Improving a minibinder against a TlpA family disulfide reductase

The target is a TlpA family protein disulfide reductase from a Campylobacterales bacterium, possibly one domain of the full protein, and the binder is a helical miniprotein of 76 residues. Nothing here has been measured: all structures and effects on binding are computational predictions.

Target sequence: MKKIIFTILLTLITTLNAETATNPHFTITDTTNSAINITDLKQGLLFNEYKGKAVLLIMFGHNCPPCREEMPELIELFKKNKDRLAIVAIEVQGYKTAQLAQFKKSEGINYTLISGEDNQKFVQHIFTRAGWQGQIPFLIAIDKNGEVKDIRAGLLGKETLKGFVDSLNR

Starting design: MREEVREEALRLARRYLEEFRRYKEEHGATLDSFNDFLLAFMEELFERFSREDVREFLSSEDYSDFWYAMKKVLKQ

Folding the sequences together gives this model.
Amino acid sequence: MKKIIFTILLTLITTLNAETATNPHFTITDTTNSAINITDLKQGLLFNEYKGKAVLLIMFGHNCPPCREEMPELIELFKKNKDRLAIVAIEVQGYKTAQLAQFKKSEGINYTLISGEDNQKFVQHIFTRAGWQGQIPFLIAIDKNGEVKDIRAGLLGKETLKGFVDSLNR
Amino acid sequence: MREEVREEALRLARRYLEEFRRYKEEHGATLDSFNDFLLAFMEELFERFSREDVREFLSSEDYSDFWYAMKKVLKQ
């Protein structure tokens, strides 16, 4: 039986875009107003402040049932893997940085949150580069060298998330 | 978001819910198949409507109700 496949369309979109020889840079700002510098690589994204760590780049929303169901798993995953994992979650349902900082505190989130509203250039880059259409939660799994190893949409299970940390750090 | 867009999105959501219910009866369901149906629903929304309208719908109580109905089918 043929899967109802969104993944094939995303793959075709990314392969149809001309790969550039340039490595543009982005600076995004987290809820503490700290800068995170990102180098766009041919096969991924290098987060300068997280060099040598696996990165889970997540697009999510504050009013998104599957996103909220996933948060406790992400909190635990990050807590247990701080030395080899960064989680960078971009909120795309309109919270500005100050609102998102309050949300982070009230939900007990221990990983990095980025307001998509206040960092729209990078959000648009994800639309273009990854073929992301706006579905959330959306996860880009990046290894310690900045190479994208997987892209997933929808609610992921605990075992899948745990498996990423192991595989991305090999 | 215009009411006409909302009504079309809800009709589409109900169709996907019924299709997933039928799929579960015939094949069983997993988290993977649950996500496949939801992603196909979202892809069709983005094909038919503006990005702003789709984002508004996906952040609405109507979508939340649909999502929980889908999850109920998965878990029954």
């Amino acid at each position: 039986m043929k899967k109802i496949i969104f993944t094939i369309l995303l793959t075709l979109i990314t392969t149809l875009n001309a790969e550039t020889a340039t490595n543009p840079h982005f600076t995004i700002t987290d809820t503490t107003n700290s800068a995170i510098n990102i180098t766009d690589l041919k096969q991924g994204l290098l987060f300068n402040e997280y060099k040598g760590k696996a990165v889970l780049l997540i697009m999510f929303g504050h009013n998104c049932p599957p996103c909220r169901e996933e948060m406790p798993e992400l909190i635990e995953l990050f807590k247990k893997n701080k030395d080899r994992l960064a989680i960078v979650a971009i909120e795309v349902q309109g919270y500005k940085t100050a609102q998102l900082a309050q949300f982070k505190k009230s939900e007990g989130i221990n990983y990095t949150l980025i307001s998509g509203e206040d960092n729209q250039k990078f959000v648009q880059h994800i639309f273009t580069r990854a073929g992301w259409q706006g579905q959330i939660p959306f996860l880009i799994a990046i290894d310690k060298n900045g190479e994208v190893k997987d892209i997933r949409a929808g609610l992921l299970g605990k075992e899948t998330l745990k498996g990423f940390v192991d595989s991305l750090n090999r | 978001m215009r009411e006409e867009v909302r009504e079309e999105a809800l009709r589409l959501a109900r169709r996907y819910l019924e299709e997933f219910r039928r799929y579960k009866e015939e094949h069983g369901a997993t988290l993977d198949s649950f996500n496949d149906f939801l992603l196909a629903f979202m892809e069709e929304l983005f094909e038919r409507f503006s990005r702003e309208d789709v984002r508004e719908f996906l952040s609405s109580e109507d979508y939340s109700d649909f999502w929980y109905a889908m999850k109920k089918v998965l878990k029954q």

The starting design meets the target with three helices. Along helix 2, Leu31 rests against the target's Leu155 and Leu156, while Asn35 lies against Gly154 and hydrogen bonds to the Leu155 backbone. Further along that helix, Leu39, Met42 and Phe46 together cover the target's Ala153, Gln135 and Gly134. On helix 3, the backbone of Ser59 hydrogen bonds to the target's Asn63. Helix 4 faces a target helix, with Trp67 against Pro65, Pro66 and Glu69, Tyr68 against Pro65, and Lys71 in a salt bridge with Glu69.

Each design below adds binder substitutions to the baseline, meaning the best design so far, which at first is the starting one.

1. The interaction made by the L31F variant is predicted to lose strength against the baseline. Leu31 on helix 2 sits against the target's Leu155 and Leu156, a nonpolar patch on a loop. With phenylalanine, the binder can no longer be placed reliably. The ring is just as hydrophobic, so its greater size and rigidity are the likely problem. Leu31 stays.

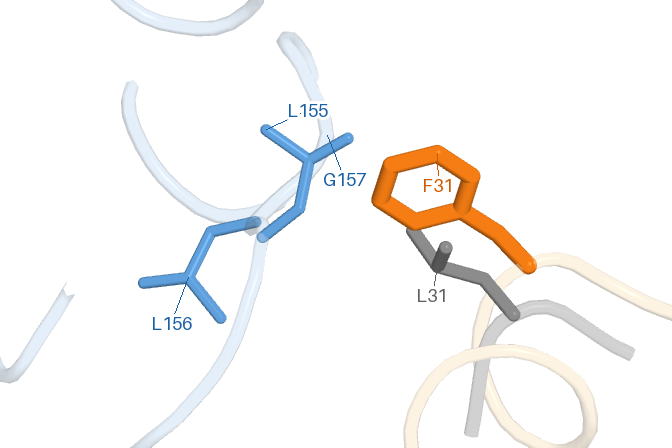
L31F beside the target's Leu155, Leu156 and Gly157, with the old side chain gray, the new one orange and target residues blue. Throughout, dashed lines are the polar contacts of just the one model drawn; a bond that most other predictions lack is treated as absent in the text.

2. Predicted affinity after W67Y stands above that of the baseline. Like tryptophan, tyrosine lies against the target's Pro65 and Pro66, and aromatic rings generally pair well with prolines. It also hydrogen bonds to the target's Glu69, which tryptophan only leans against. That bond plausibly explains the gain, which comes even though the binder's Leu31 loses touch with the target's Leu156. W67Y enters the baseline.

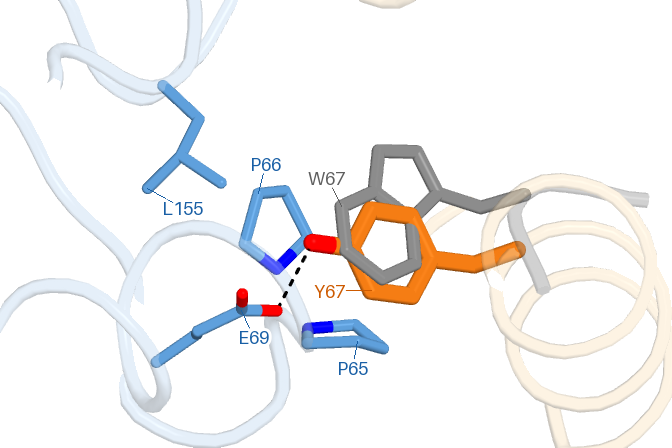
W67Y with the target's Pro65, Pro66, Glu69 and Leu155.

3. Here L39I and S59A together raise predicted binding. On helix 2, Leu39 now contacts the target's Ala153, whereas isoleucine reaches Gly154 as well, perhaps because its branch near the backbone suits these small residues. On helix 3, Ala59 gives up serine's hydrogen bond to the target's Gln93 but keeps the backbone bond to Asn63, which needs no hydroxyl. Elsewhere, the binder's Phe46 gains contact with the target's Gln135, and Arg55 bonds to the target's Val92 backbone. The credit cannot be divided, and both substitutions are carried forward.

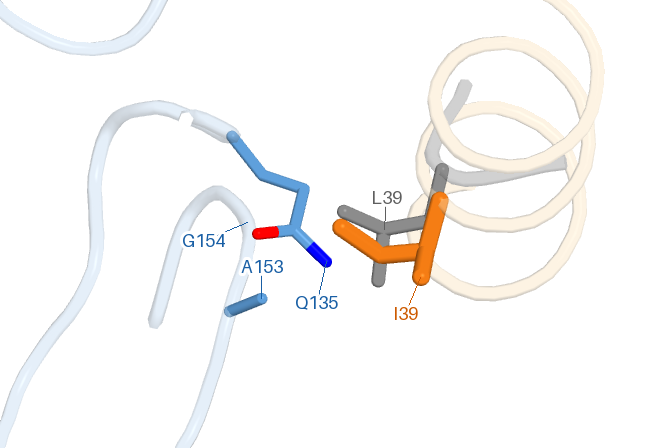
L39I with the target's Gln135, Ala153 and Gly154.

4. The variant carrying I39T and F46H is predicted to lose a great deal of strength against the baseline. Ile39 covers the target's Ala153 and Gly154, and Phe46 covers the loop from Gln133 to Gln135. The variant has no dependable placement on the target. Both replacements are smaller and more polar, so weaker nonpolar packing along helix 2 is a reasonable explanation, though either could be responsible. Neither is kept.

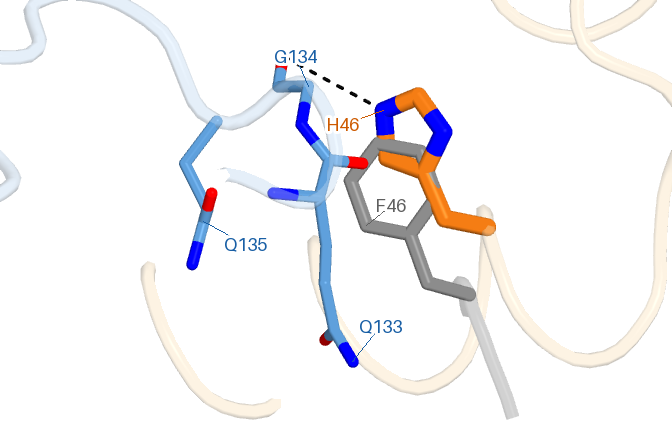
F46H with the target's Gln133, Gly134 and Gln135.

5. Computed affinity after Y68L falls far below that of the baseline. Tyr68 on helix 4 rests against the target's Pro65, while leucine makes no consistent contact with the target. Hydrophobicity alone is evidently not enough, and the position probably needs the reach and flat face of the ring. Tyr68 is retained.

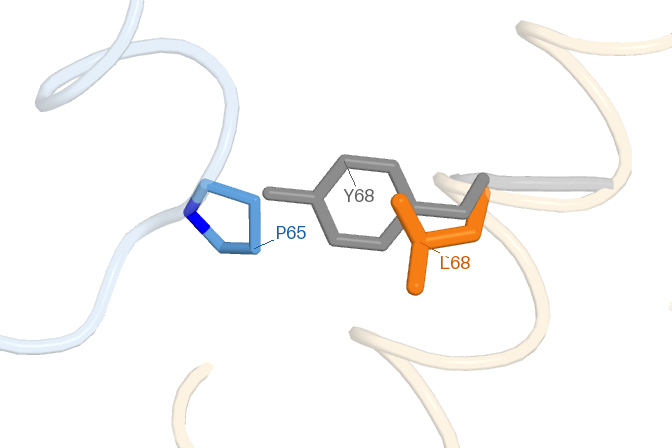
Y68L with the target's Pro65.

6. Here N35D sharply lowers predicted binding. Asn35 lies against the target's Gly154 and Leu155 and hydrogen bonds to the Leu155 backbone. With aspartate, the binding arrangement becomes uncertain. The two side chains have nearly the same shape, but aspartate lacks the amide's hydrogen bond donor and brings a charge to a largely nonpolar loop. Either difference could account for the loss. Asn35 remains.

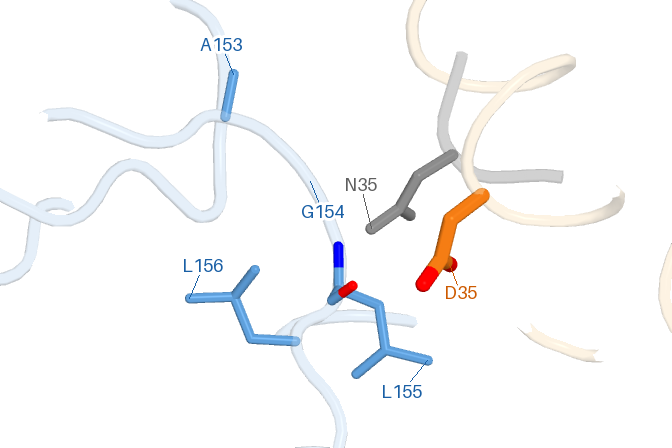
N35D with the target's Ala153, Gly154, Leu155 and Leu156.

7. The modelled interaction of the E43L variant gains strength over the baseline. Glu43 on helix 2 only grazes the target's Gln133 and Gln135, whereas leucine settles against both. Glutamine has a polar tip but a hydrocarbon stem, and leucine can probably cover such surface without the cost of pulling a charge away from water. E43L joins the baseline.

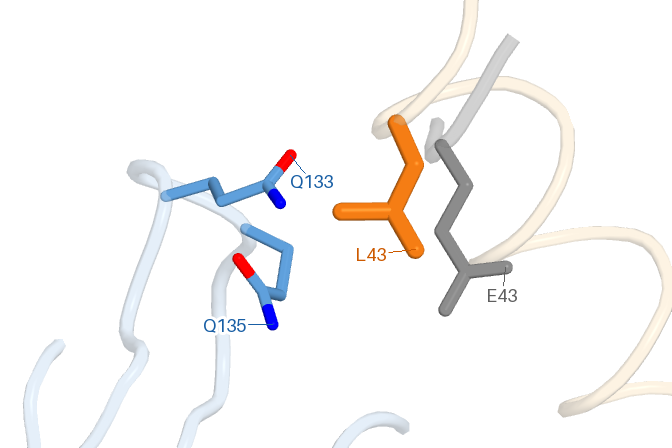
E43L with the target's Gln133 and Gln135.

8. Predicted affinity after R51D and S64R stands below that of the baseline. Arg51 on helix 3 lies against the target's Phe127, a contact that the short, acidic aspartate does not hold. On helix 4, Ser64 just brushes the target's Pro65, and arginine adds a hydrogen bond to the target's Asn63. Meanwhile, the binder's Arg55 loses both its bond to the target's Val92 backbone and its salt bridge with Glu117. The helix 3 losses seem to outweigh the new bond, but either substitution could contribute to them. Both are dropped.

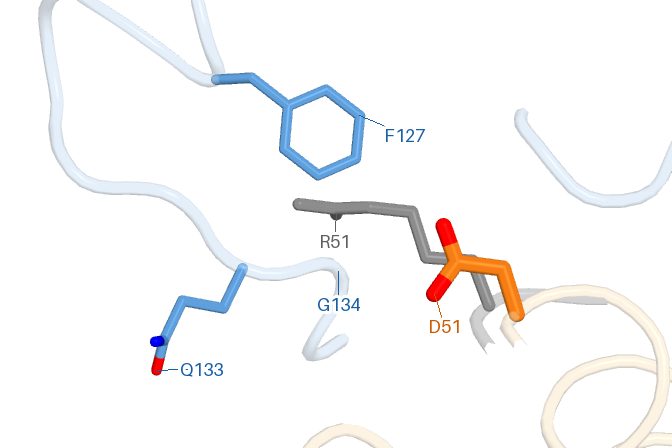
R51D with the target's Phe127, Gln133 and Gly134.

9. Here F46L lowers computed binding. Leucine contacts the target's Gln133 and Gly134 just as phenylalanine does, while the binder's Arg55 loses its bond to the target's Val92 backbone. These contacts do not clearly explain the decline. One possibility is that a broad ring covers the backbone exposed at a glycine better than leucine can. Phe46 stays.

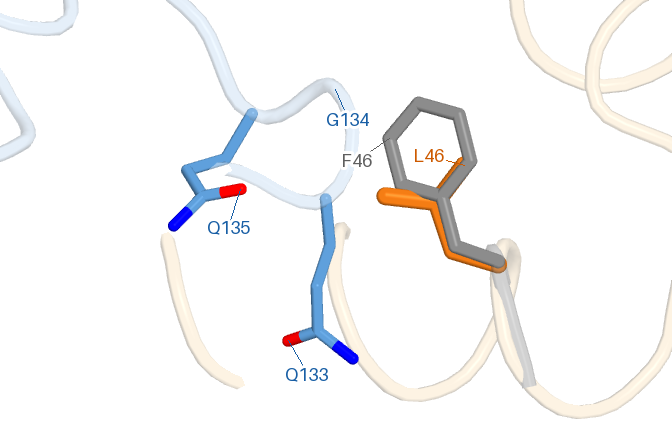
F46L with the target's Gln133, Gly134 and Gln135.

10. The variant with M42I and R55M is predicted to keep about the strength of the baseline. Met42 touches the target's Gln135 and Ile136, but the shorter isoleucine reaches only Gln135. Met55 cannot reproduce arginine's bond to the target's Val92 backbone or its salt bridge with Glu117, and merely skims Val92 and Gly134. The contacts do not explain why so little changes, although exposed polar bonds often contribute modestly because water competes for them. The baseline is unchanged.

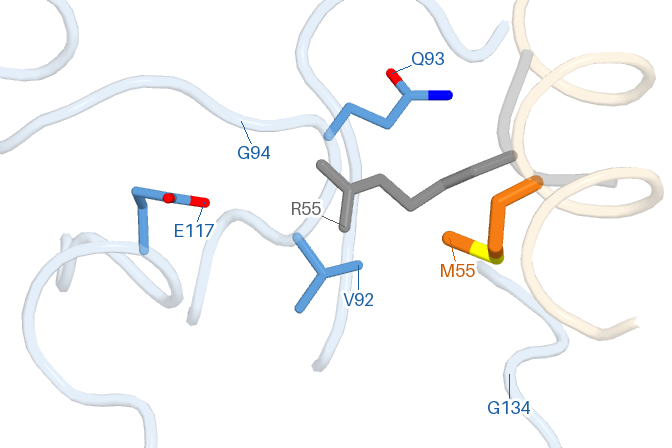
R55M with the target's Val92, Gln93, Gly94, Glu117 and Gly134.

11. Expected affinity after I39N and Y67N lies far below that of the baseline. Ile39 now contacts the target's Gln135, Ala153 and Gly154, while Tyr67 covers Pro65 and Pro66 and bonds to Glu69. With asparagine at both positions, no trustworthy placement emerges. Small polar side chains probably strip packing surface from helices 2 and 4 at once, though their separate effects are unknown. Neither substitution is adopted.

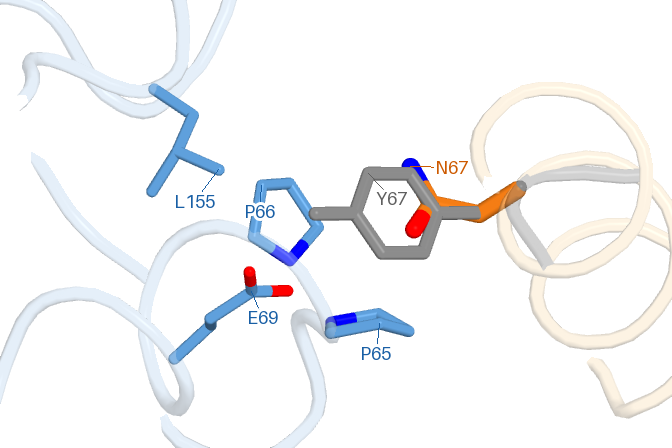
Y67N, with the variant laid onto the earlier design's pose, beside the target's Pro65, Pro66, Glu69 and Leu155.

12. Here I39M and Y67W greatly lower predicted binding. The same two positions stay hydrophobic this time, yet the binder again cannot be positioned with confidence. Tryptophan at 67 was less favorable than tyrosine in design 2, but it did sit against the target's prolines in the starting design. That suggests the long, flexible methionine adds to the loss by fitting poorly at the target's Ala153 and Gly154, although it is not tested alone. Ile39 and Tyr67 remain.

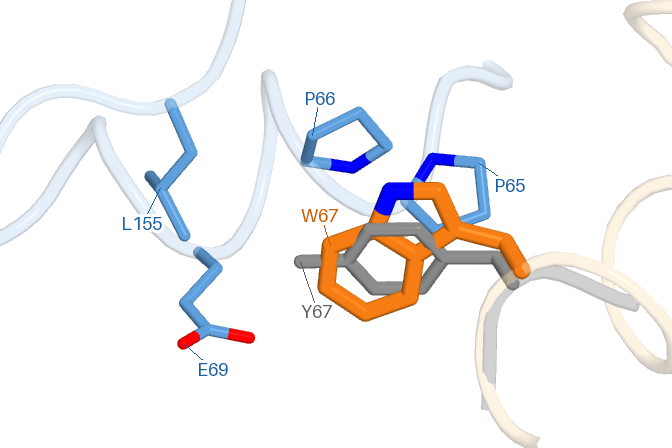
Y67W with the target's Pro65, Pro66, Glu69 and Leu155.

13. The modelled interaction of the S64A variant keeps roughly the strength of the baseline. Serine and alanine both make only glancing contact with the target's Pro65, so the hydroxyl appears to contribute little here. Ser64 is left in place.

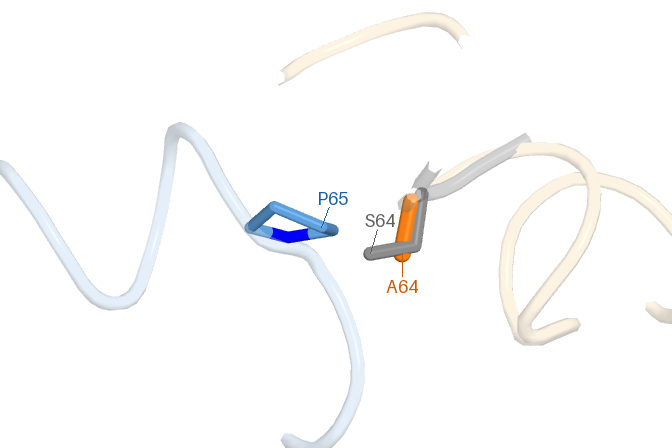
S64A with the target's Pro65.

14. Predicted affinity after L38F and M42Y stands far below that of the baseline. Leu38 lightly touches the target's Pro66, and phenylalanine holds no consistent contact. Tyr42 keeps methionine's contact with the target's Gln135 and trades packing against Ile136 for a hydrogen bond to its backbone. The binder's Leu31 gains contact with the target's Leu156, but Asn35 loses packing against Leu155, Ile39 loses Gly154, and Arg55 loses its bond to Val92. Two bulky rings a turn apart may unseat helix 2, at a cost the new bond cannot repay. Both are discarded.

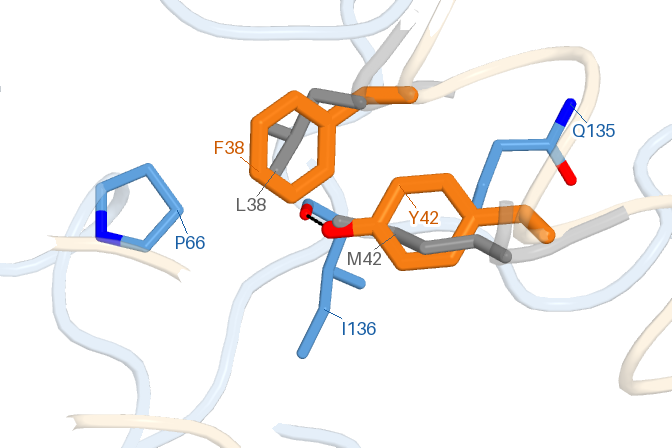
M42Y and L38F with the target's Pro66, Gln135 and Ile136.

15. Here F37Y and M42Q raise predicted binding. Neither side chain at position 37 makes lasting contact with the target. Gln42 keeps the contact with the target's Gln135 and, like Tyr42, bonds to the Ile136 backbone, but it is close to methionine in size. The binder's Leu38 now rests against the target's Pro66, while Arg55 loses its bond to the target's Val92. A backbone bond without added bulk is a plausible source of the gain, though an indirect effect of Tyr37 cannot be excluded. Both substitutions are kept.

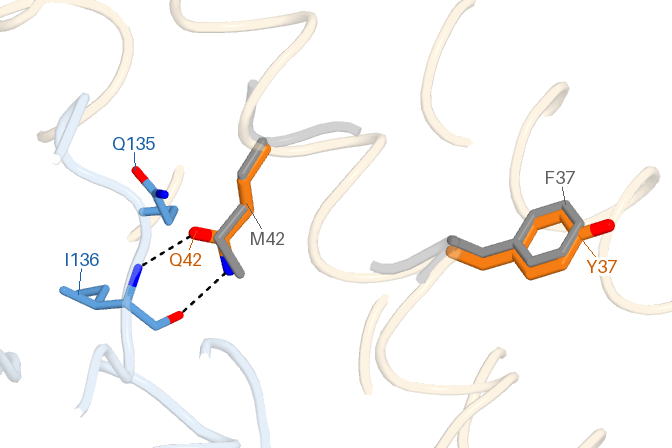
M42Q and F37Y with the target's Gln135 and Ile136.

The best design overall is design 15, which carries F37Y, L39I, M42Q, E43L, S59A and W67Y. It is predicted to bind far better than the starting design, and its interface is modelled with confidence.

Final design: MREEVREEALRLARRYLEEFRRYKEEHGATLDSFNDYLIAFQLELFERFSREDVREFLASEDYSDFYYAMKKVLKQ

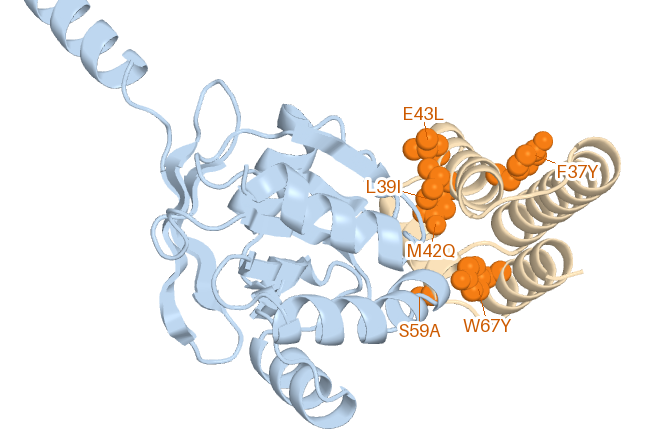
The whole final complex, with the target pale blue, the binder pale orange and the side chains that differ from the start as orange spheres.

Against this target, the predictions favor closely fitting side chains along binder helix 2. Leucine at 31 and a neutral amide at 35 suit the target loop around Leu155. Leucine at 43 and phenylalanine at 46 suit the loop from Gln133 to Gln135. Isoleucine at 39, over the target's Ala153 and Gly154, and glutamine at 42, bonded to the Ile136 backbone, are also favored, though each was introduced as part of a pair.

On helix 4, the predictions favor tyrosines at 67 and 68 against the target's prolines, with Tyr67 also bonding to Glu69. The binder's Tyr63 and Lys71 contact the target's Pro65 and Glu69 respectively, but are never varied. On helix 3, Arg51 against the target's Phe127 seems worth keeping, whereas Arg55 appears more replaceable.

The substitutions to avoid are phenylalanine at 31, aspartate at 35, and leucine at 46 or 68. Paired substitutions also caution against polar residues or methionine at 39, and against large rings at both 38 and 42. A new hydrogen bond appears to help only when the surrounding fit is largely preserved.